The target is a glutaredoxin family protein from Actinomycetota. Its binding site combines a hydrophobic patch of valine, isoleucine and tryptophan with a cluster of acidic residues and several basic side chains.

Target sequence: MLMLGKPGCHLCDDARAIVTEVLADYPAVTFEEQSILDDAGLLDEYAEEIPVVLIDGRVHTIWRVDPARLRKALG

The starting design was a helical minibinder of 76 residues: SRAAARAHRRRLRAQYASAPPALLERVRKEVLAEFMEEFERFLADNPDVSDRDVDDFLDDLRTKIHVQRTLRVAQQ

Predicted complex (target, then binder):
Amino acid sequence: MLMLGKPGCHLCDDARAIVTEVLADYPAVTFEEQSILDDAGLLDEYAEEIPVVLIDGRVHTIWRVDPARLRKALG
Amino acid sequence: SRAAARAHRRRLRAQYASAPPALLERVRKEVLAEFMEEFERFLADNPDVSDRDVDDFLDDLRTKIHVQRTLRVAQQ
Repeated sequence: MLMLGKPGCHLCDDARAIVTEVLADYPAVTFEEQSILDDAGLLDEYAEEIPVVLIDGRVHTIWRVDPARLRKALG
Repeated sequence: SRAAARAHRRRLRAQYASAPPALLERVRKEVLAEFMEEFERFLADNPDVSDRDVDDFLDDLRTKIHVQRTLRVAQQ
């Protein structure tokens, strides 16, 4: 699982809290974060859509994470 | 006509490129807020939506955001 975000992003902080709580029940799932500030292409594409949560390279959601929907996608 | 439609789109792009920064920022915020509400409503109305269907919805949403920014700048 990958989250695209940036430092100082309040929605990213909220999403991370939900993801880390859910992933306590899914120990085989890895969680990686990447700042869109580190790549001009990511910044151009996603500046208005962060946080972007991807599962296996597919967008699961943007902006906010719903715990129940996330568990369904992982389960 | 198709030629008239192409000429109109070229005029809209030119107006966007020359627009004042304050207008661009106001339109950006307005359009973004409206489409954030549309996406949240889509998820609320479709609790069983797949990640594929969400990805497809977001592709369509991105197109709508671009079009709306261009149109609103031209209407000022």

All structures and outcomes here were computed by prediction, not measured, and real binding may differ. Each mutant was made from the best design so far, called the reference, and compared with it.

## Met36 to Glu

My read of the prediction for Met36 to Glu was probably no real difference in affinity. On the binder's second helix, methionine had rested against target Trp63. Glutamate kept that contact and added a salt bridge to target Arg64, while binder Val49 settled against target Arg69. The new ion pair may only have repaid the cost of taking a charge partly out of water. The reference stayed.

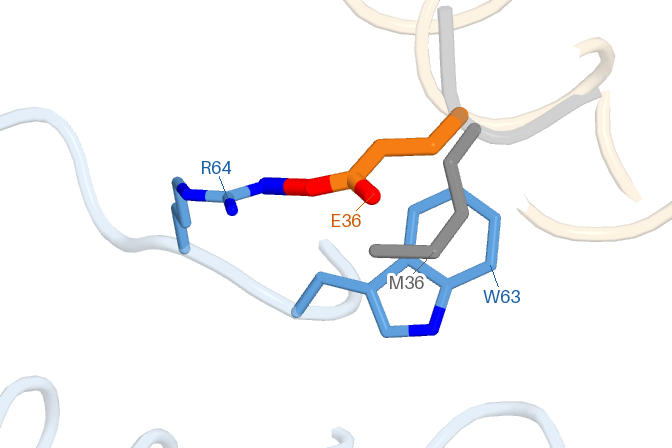
Binder Met36 to Glu beside target Trp63 and Arg64, with the old side chain gray, the new one orange and target residues blue. Throughout, dashed lines are the polar contacts of just the one model drawn; the discussion ignores those that don't recur across predictions.

## Leu32 to Asn

The Leu32 to Asn mutant roughly kept its predicted affinity. This second-helix position exchanged packing against target Glu48 for a hydrogen bond to it. Binder Arg6, Arg10 and Arg13 gained salt bridges to the target's acidic cluster, and binder Asp51 lost its contact with target Arg58. The additions brought no net benefit, and leucine was retained.

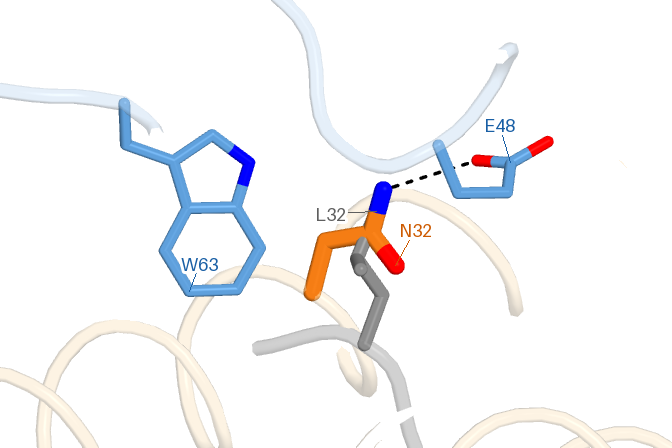
Binder Leu32 to Asn with target Glu48 and Trp63.

## Asp51 to Ala

Following Asp51 to Ala, predicted binding was reduced. From the binder's third helix, aspartate had touched target Arg58, hydrogen-bonded to target His60 and paired with target Arg69. Alanine's methyl group can make neither polar interaction, which may be why the mutant could not be placed reliably on the target.

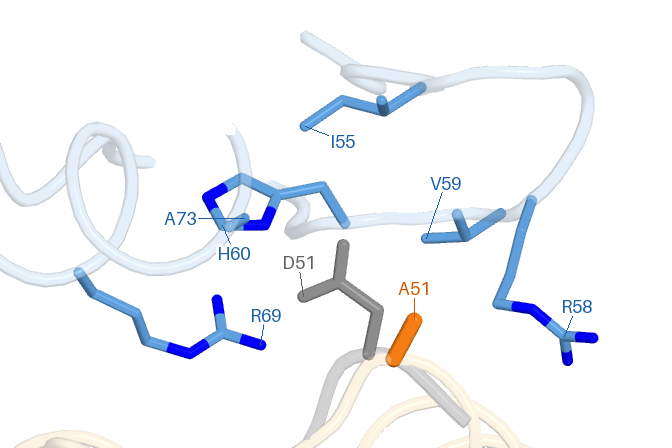
Binder Asp51 to Ala, laid onto the reference pose, near target Arg58, His60 and Arg69.

## Val49 to Gln

In this binder, Val49 to Gln reduced modelled binding. Valine, in the loop between the second and third helices, had only grazed target Arg69, and with glutamine the binding arrangement became uncertain. So slight a contact hardly explains the loss, though the loop's shape may have depended on valine.

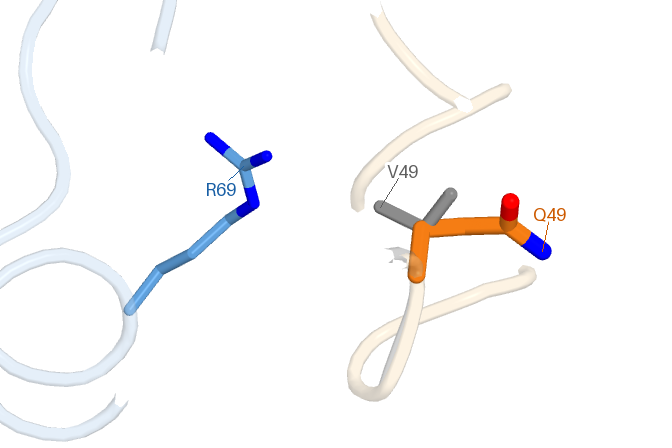
Binder Val49 to Gln with target Arg69.

## Phe35 to Asp

Predicted binding after Phe35 to Asp was far worse than that of the reference. The second-helix phenylalanine had just brushed target Trp63, and the mutant had no dependable placement. A charge may have been costly in these nonpolar surroundings, and aspartate also supports helices poorly.

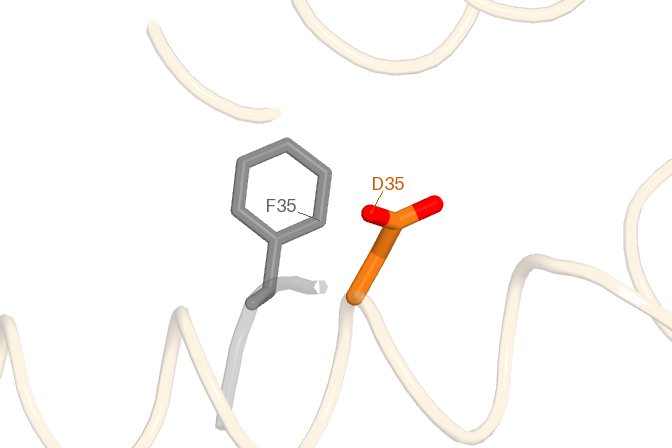
Binder Phe35 to Asp, laid onto the reference pose, with no target residue close enough to draw.

## Phe35 to Ala

I read the prediction for Phe35 to Ala as probably a large gain in affinity, and this mutant became the reference. Alanine touched target Trp63 only lightly, as phenylalanine had, and binder Arg69 lost its salt bridge to target Glu48, so the contacts did not explain the gain. Aspartate had also removed the ring, which suggests that less bulk helped only when the replacement was nonpolar or suited the helix.

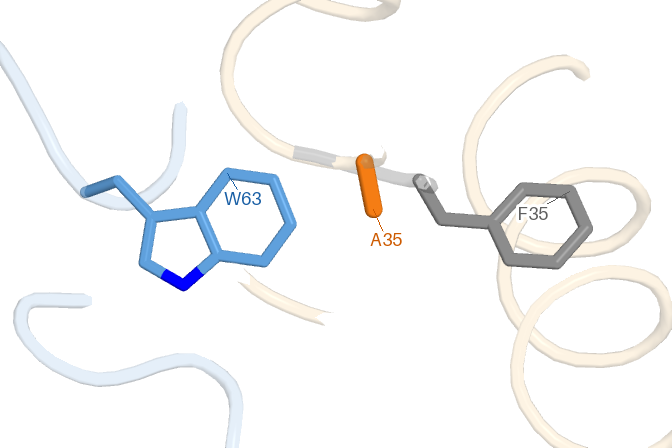
Binder Phe35 to Ala with target Trp63.

## Ile65 to Val

The Ile65 to Val mutant gained predicted affinity and became the reference, carrying Ala35 with it. Neither side chain at this third-helix position made lasting contact with the target, but binder Arg69 recovered its salt bridge to target Glu48. Trimming one carbon may have acted indirectly, through the way the binder's helices fitted together.

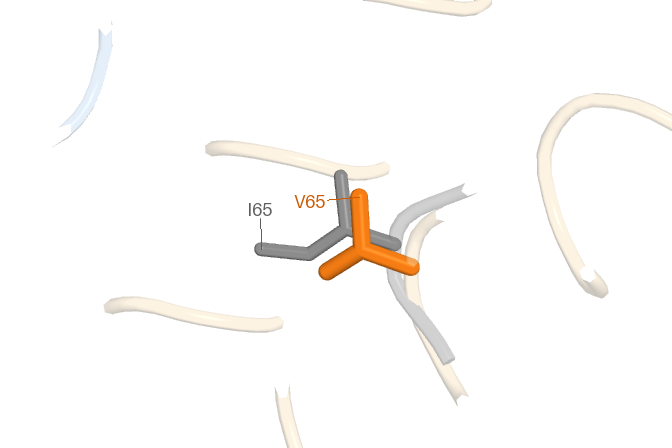
Binder Ile65 to Val, with no target residue close enough to draw.

## Arg69 to Trp

Following the mutation of binder Arg69 to Trp, computed binding was reduced. Tryptophan lay against target Glu48 but could not replace the salt bridge that the third-helix arginine had made to it. Binder Leu32 also shifted from target Trp63 to Glu48, and binder Arg13 paired with target Asp44. A bulky neutral ring was presumably a poorer partner for a carboxylate.

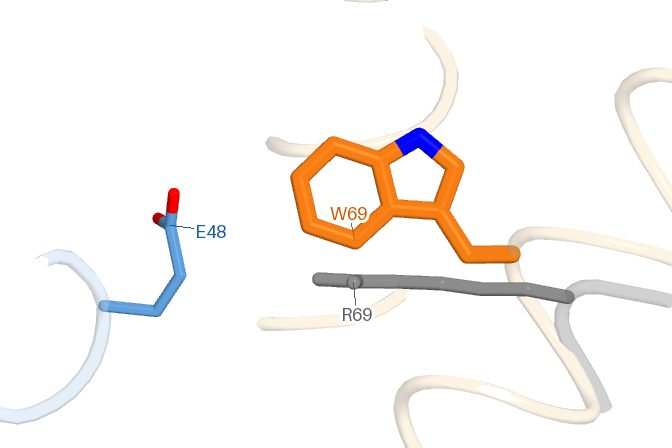
Binder Arg69 to Trp with target Glu48.

## Arg69 to Lys

In this binder, Arg69 to Lys did not appreciably alter predicted binding. Lysine preserved the salt bridge to target Glu48. Taken with the tryptophan mutant, this suggested that positive charge mattered more here than exact shape. Arginine stayed in the reference.

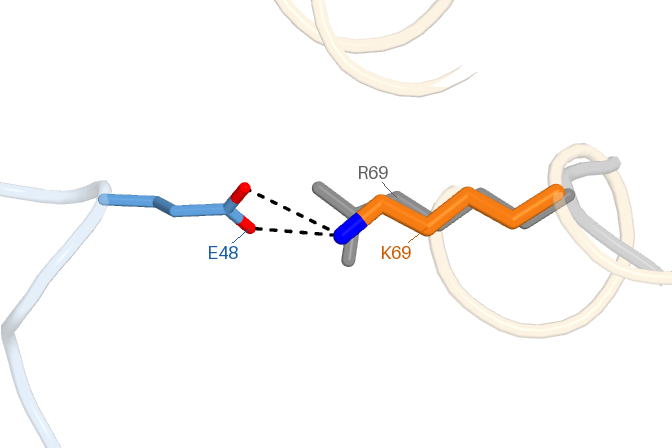
Binder Arg69 to Lys with target Glu48.

## Leu58 to Val

Modelled binding after Leu58 to Val was better than that of the reference, and the mutation was carried forward with Ala35 and Val65. Like leucine, the third-helix valine sat against target Ile62. On the binder's first helix, Arg6 now touched target Glu45, while Arg9 and Arg10 formed salt bridges to target Glu45 and Asp44, respectively. Binder Leu43 parted from target Arg69, and binder Asp51 from target Arg58. The shorter side chain may have let the binder settle toward the acidic cluster.

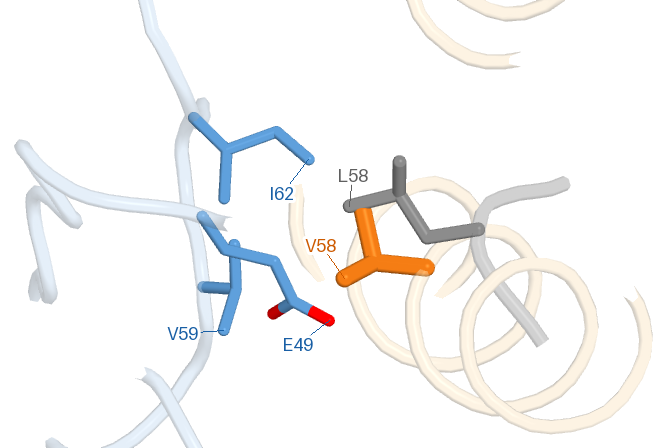
Binder Leu58 to Val with target Glu49, Val59 and Ile62.

## Arg52 to Glu

My read on Arg52 to Glu was probably no real change in predicted affinity. The third-helix arginine had lain against target Arg58 despite their like charges. Glutamate kept the contact, and binder Leu43 returned to target Arg69. Reversing the charge produced no salt bridge, however, so the original repulsion may have been mild. The mutation was not kept.

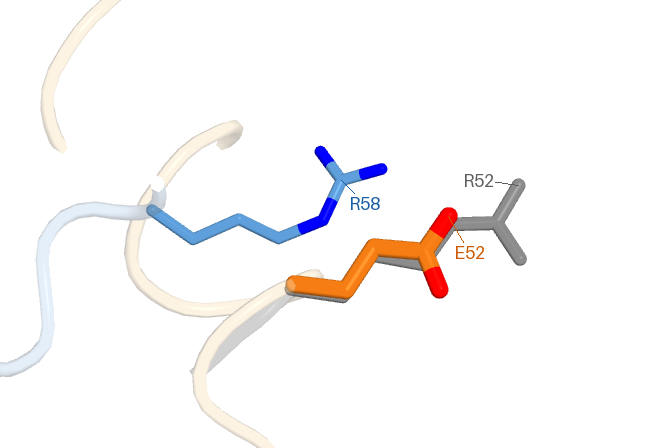
Binder Arg52 to Glu with target Arg58.

## Pro47 to Arg

The Pro47 to Arg mutant lost a great deal of predicted affinity. The loop proline had skimmed target Lys72, whereas arginine found no stable partner, and binder Arg6, Arg9 and Arg10 lost their contacts with the acidic cluster. Proline restricts the backbone, so it may have held the loop in a shape that positioned the helices.

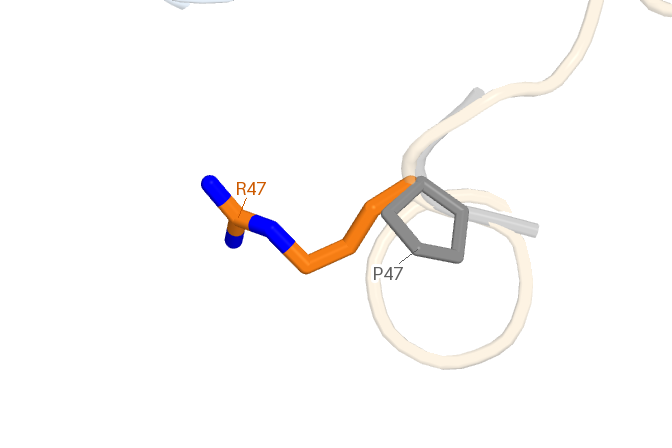
Binder Pro47 to Arg, with no target residue close enough to draw.

## Arg13 to Pro

Following Arg13 to Pro, expected binding was reduced. The first-helix arginine had formed a salt bridge with target Asp44, and proline made no persistent contact. Binder Arg9 also let go of target Glu45, and binder Asp55 of target Arg58, while binder Leu32 moved from target Trp63 to Glu48 and binder Leu43 met target Arg69. Both the missing charge and proline's tendency to break helices were plausible causes.

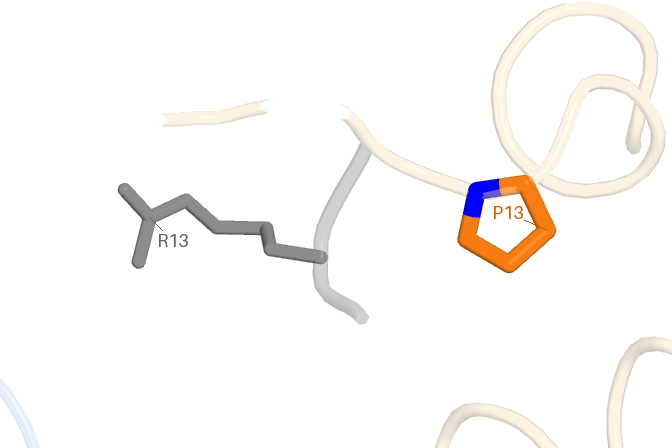
Binder Arg13 to Pro, with the reference laid onto the new pose and no target residue drawn.

## Asp51 to Asn

In this binder, Asp51 to Asn weakened predicted binding. Asparagine kept the packing and hydrogen bond with target His60 but lost the salt bridge to target Arg69, and binder Arg6 and Arg9 separated from target Glu45. Asparagine is nearly the same size as aspartate, so this result and the alanine mutant both pointed to a need for negative charge.

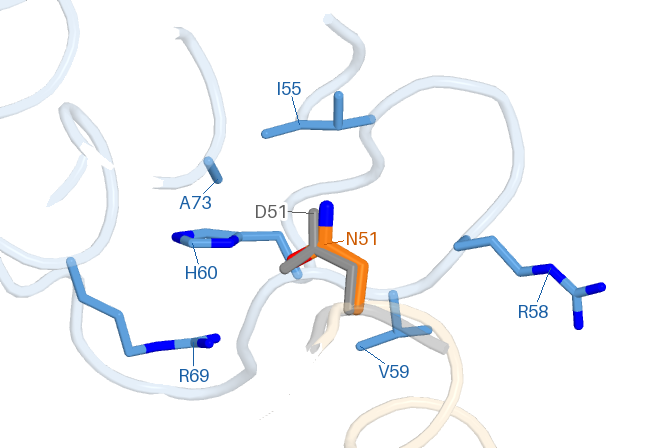
Binder Asp51 to Asn near target Arg58, His60 and Arg69.

## Arg13 to His

Computed binding after Arg13 to His was far worse than that of the reference. Histidine, shorter and mostly neutral, lost the salt bridge to target Asp44, and binder Arg6, Arg9 and Arg10 disengaged too. Since proline had done less harm, loss of the long, positive side chain seemed a likelier shared cause than helix breaking.

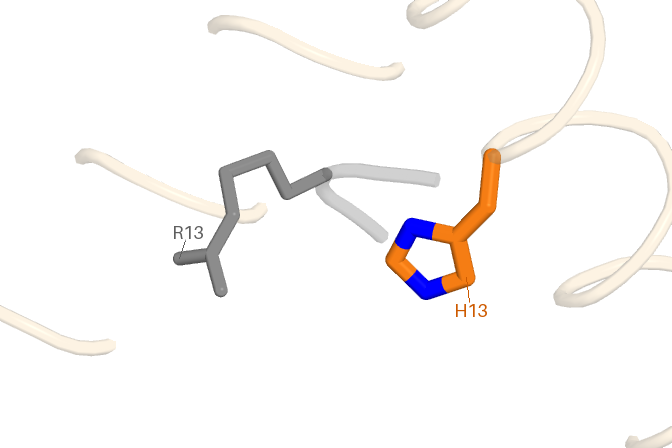
Binder Arg13 to His, with the reference laid onto the new pose and no target residue drawn.

## Asp59 to Asn

I read the prediction for Asp59 to Asn as probably a large loss in affinity. The third-helix aspartate had sat near the like charge of target Glu45. Asparagine removed that apparent repulsion but held no target contact, and binder Arg6, Arg9 and Arg10 lost theirs. Aspartate may have helped organize the binder's own arginines, although the target contacts alone could not show this.

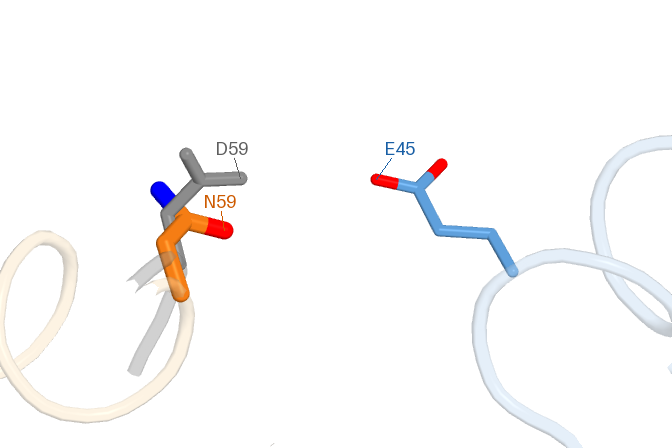
Binder Asp59 to Asn with target Glu45.

## Asp48 to Ile

The Asp48 to Ile mutant fell sharply in predicted affinity. The loop aspartate had paired with target Lys72, and with isoleucine no convincing complex emerged. A branched hydrocarbon offers nothing to lysine's charge, and it may also have disturbed the loop.

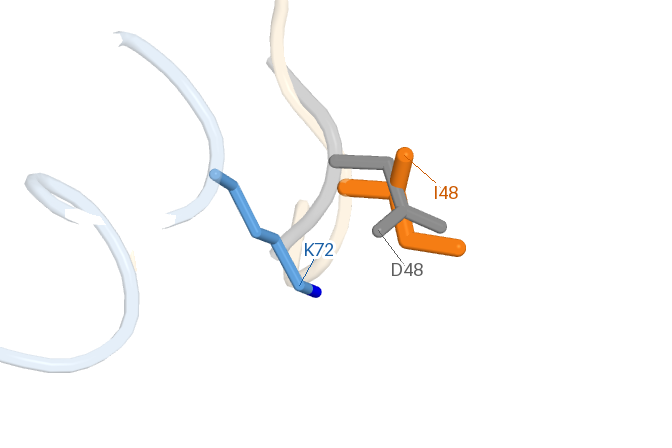
Binder Asp48 to Ile, laid onto the reference pose, with target Lys72.

## Asp55 to Glu

Following Asp55 to Glu, modelled binding was reduced. The third-helix aspartate had touched target Arg58 and Val59 and hydrogen-bonded to the latter's backbone. Glutamate kept that bond and added a salt bridge to target Arg58, which binder Asp51 also touched again. Yet binder Arg6, Arg9 and Arg10 left the acidic cluster. The extra length may have tilted the binder, buying a local interaction at the cost of distant ones.

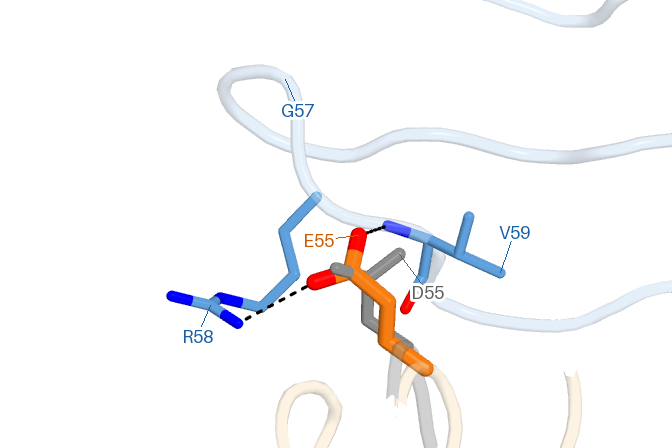
Binder Asp55 to Glu with target Gly57, Arg58 and Val59.

## Arg6 to Glu

In this binder, Arg6 to Glu greatly reduced predicted binding. Arginine had leaned on target Glu45, but glutamate found no lasting contact, and the salt bridges from binder Arg9, Arg10 and Arg13 disappeared. A negative charge facing target Asp44 and Glu45 probably pushed the first helix away.

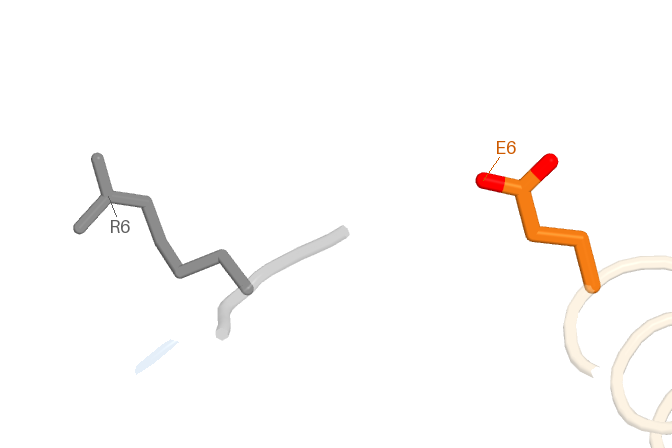
Binder Arg6 to Glu, with the reference laid onto the new pose and no target residue drawn.

## The resulting design

The best design combined Phe35 to Ala, Ile65 to Val and Leu58 to Val. It was predicted to bind far better than the start, and its interface was modelled with confidence.

Final sequence: SRAAARAHRRRLRAQYASAPPALLERVRKEVLAEAMEEFERFLADNPDVSDRDVDDFVDDLRTKVHVQRTLRVAQQ

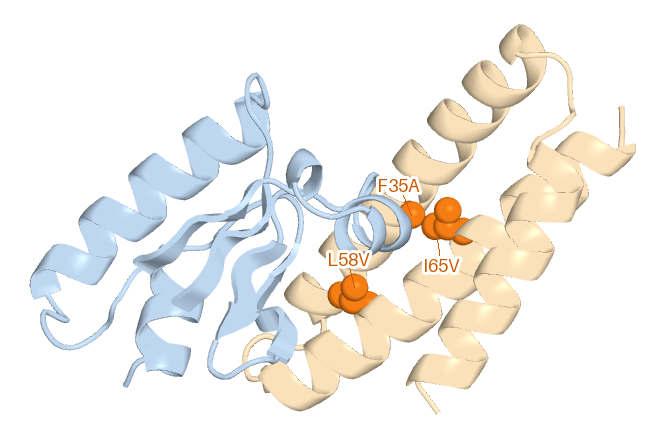
The final complex, with the target pale blue, the binder pale orange and side chains that differ from the start as orange spheres.

The predictions favored a nonpolar center, with binder Leu32, Met36, Phe39 and Leu61 around target Trp63, binder Phe39 and Val58 on target Ile62, and binder Val54 on target Val59. Smaller nonpolar side chains were preferred at binder positions 35, 58 and 65, even where they scarcely met the target.

Around that center, they favored complementary charges. Binder Arg6, Arg9, Arg10 and Arg13 faced target Asp44 and Glu45, binder Arg28 paired with target Glu48, and binder Arg62 with target Glu45 and Glu49. Aspartates suited binder position 48, opposite target Lys72, position 51, opposite target His60 and Arg69, and position 55, at the backbone of target Val59.

The changes to avoid in the binder, by these predictions, were an acid at position 6 or 35, loss of charge at 13, 48, 51, 59 or 69, a longer acid at 55, and long polar replacements for the loop's Pro47 and Val49. An added salt bridge was no guarantee of improvement, and the favored design engaged the target's acidic cluster, hydrophobic patch and basic residues together.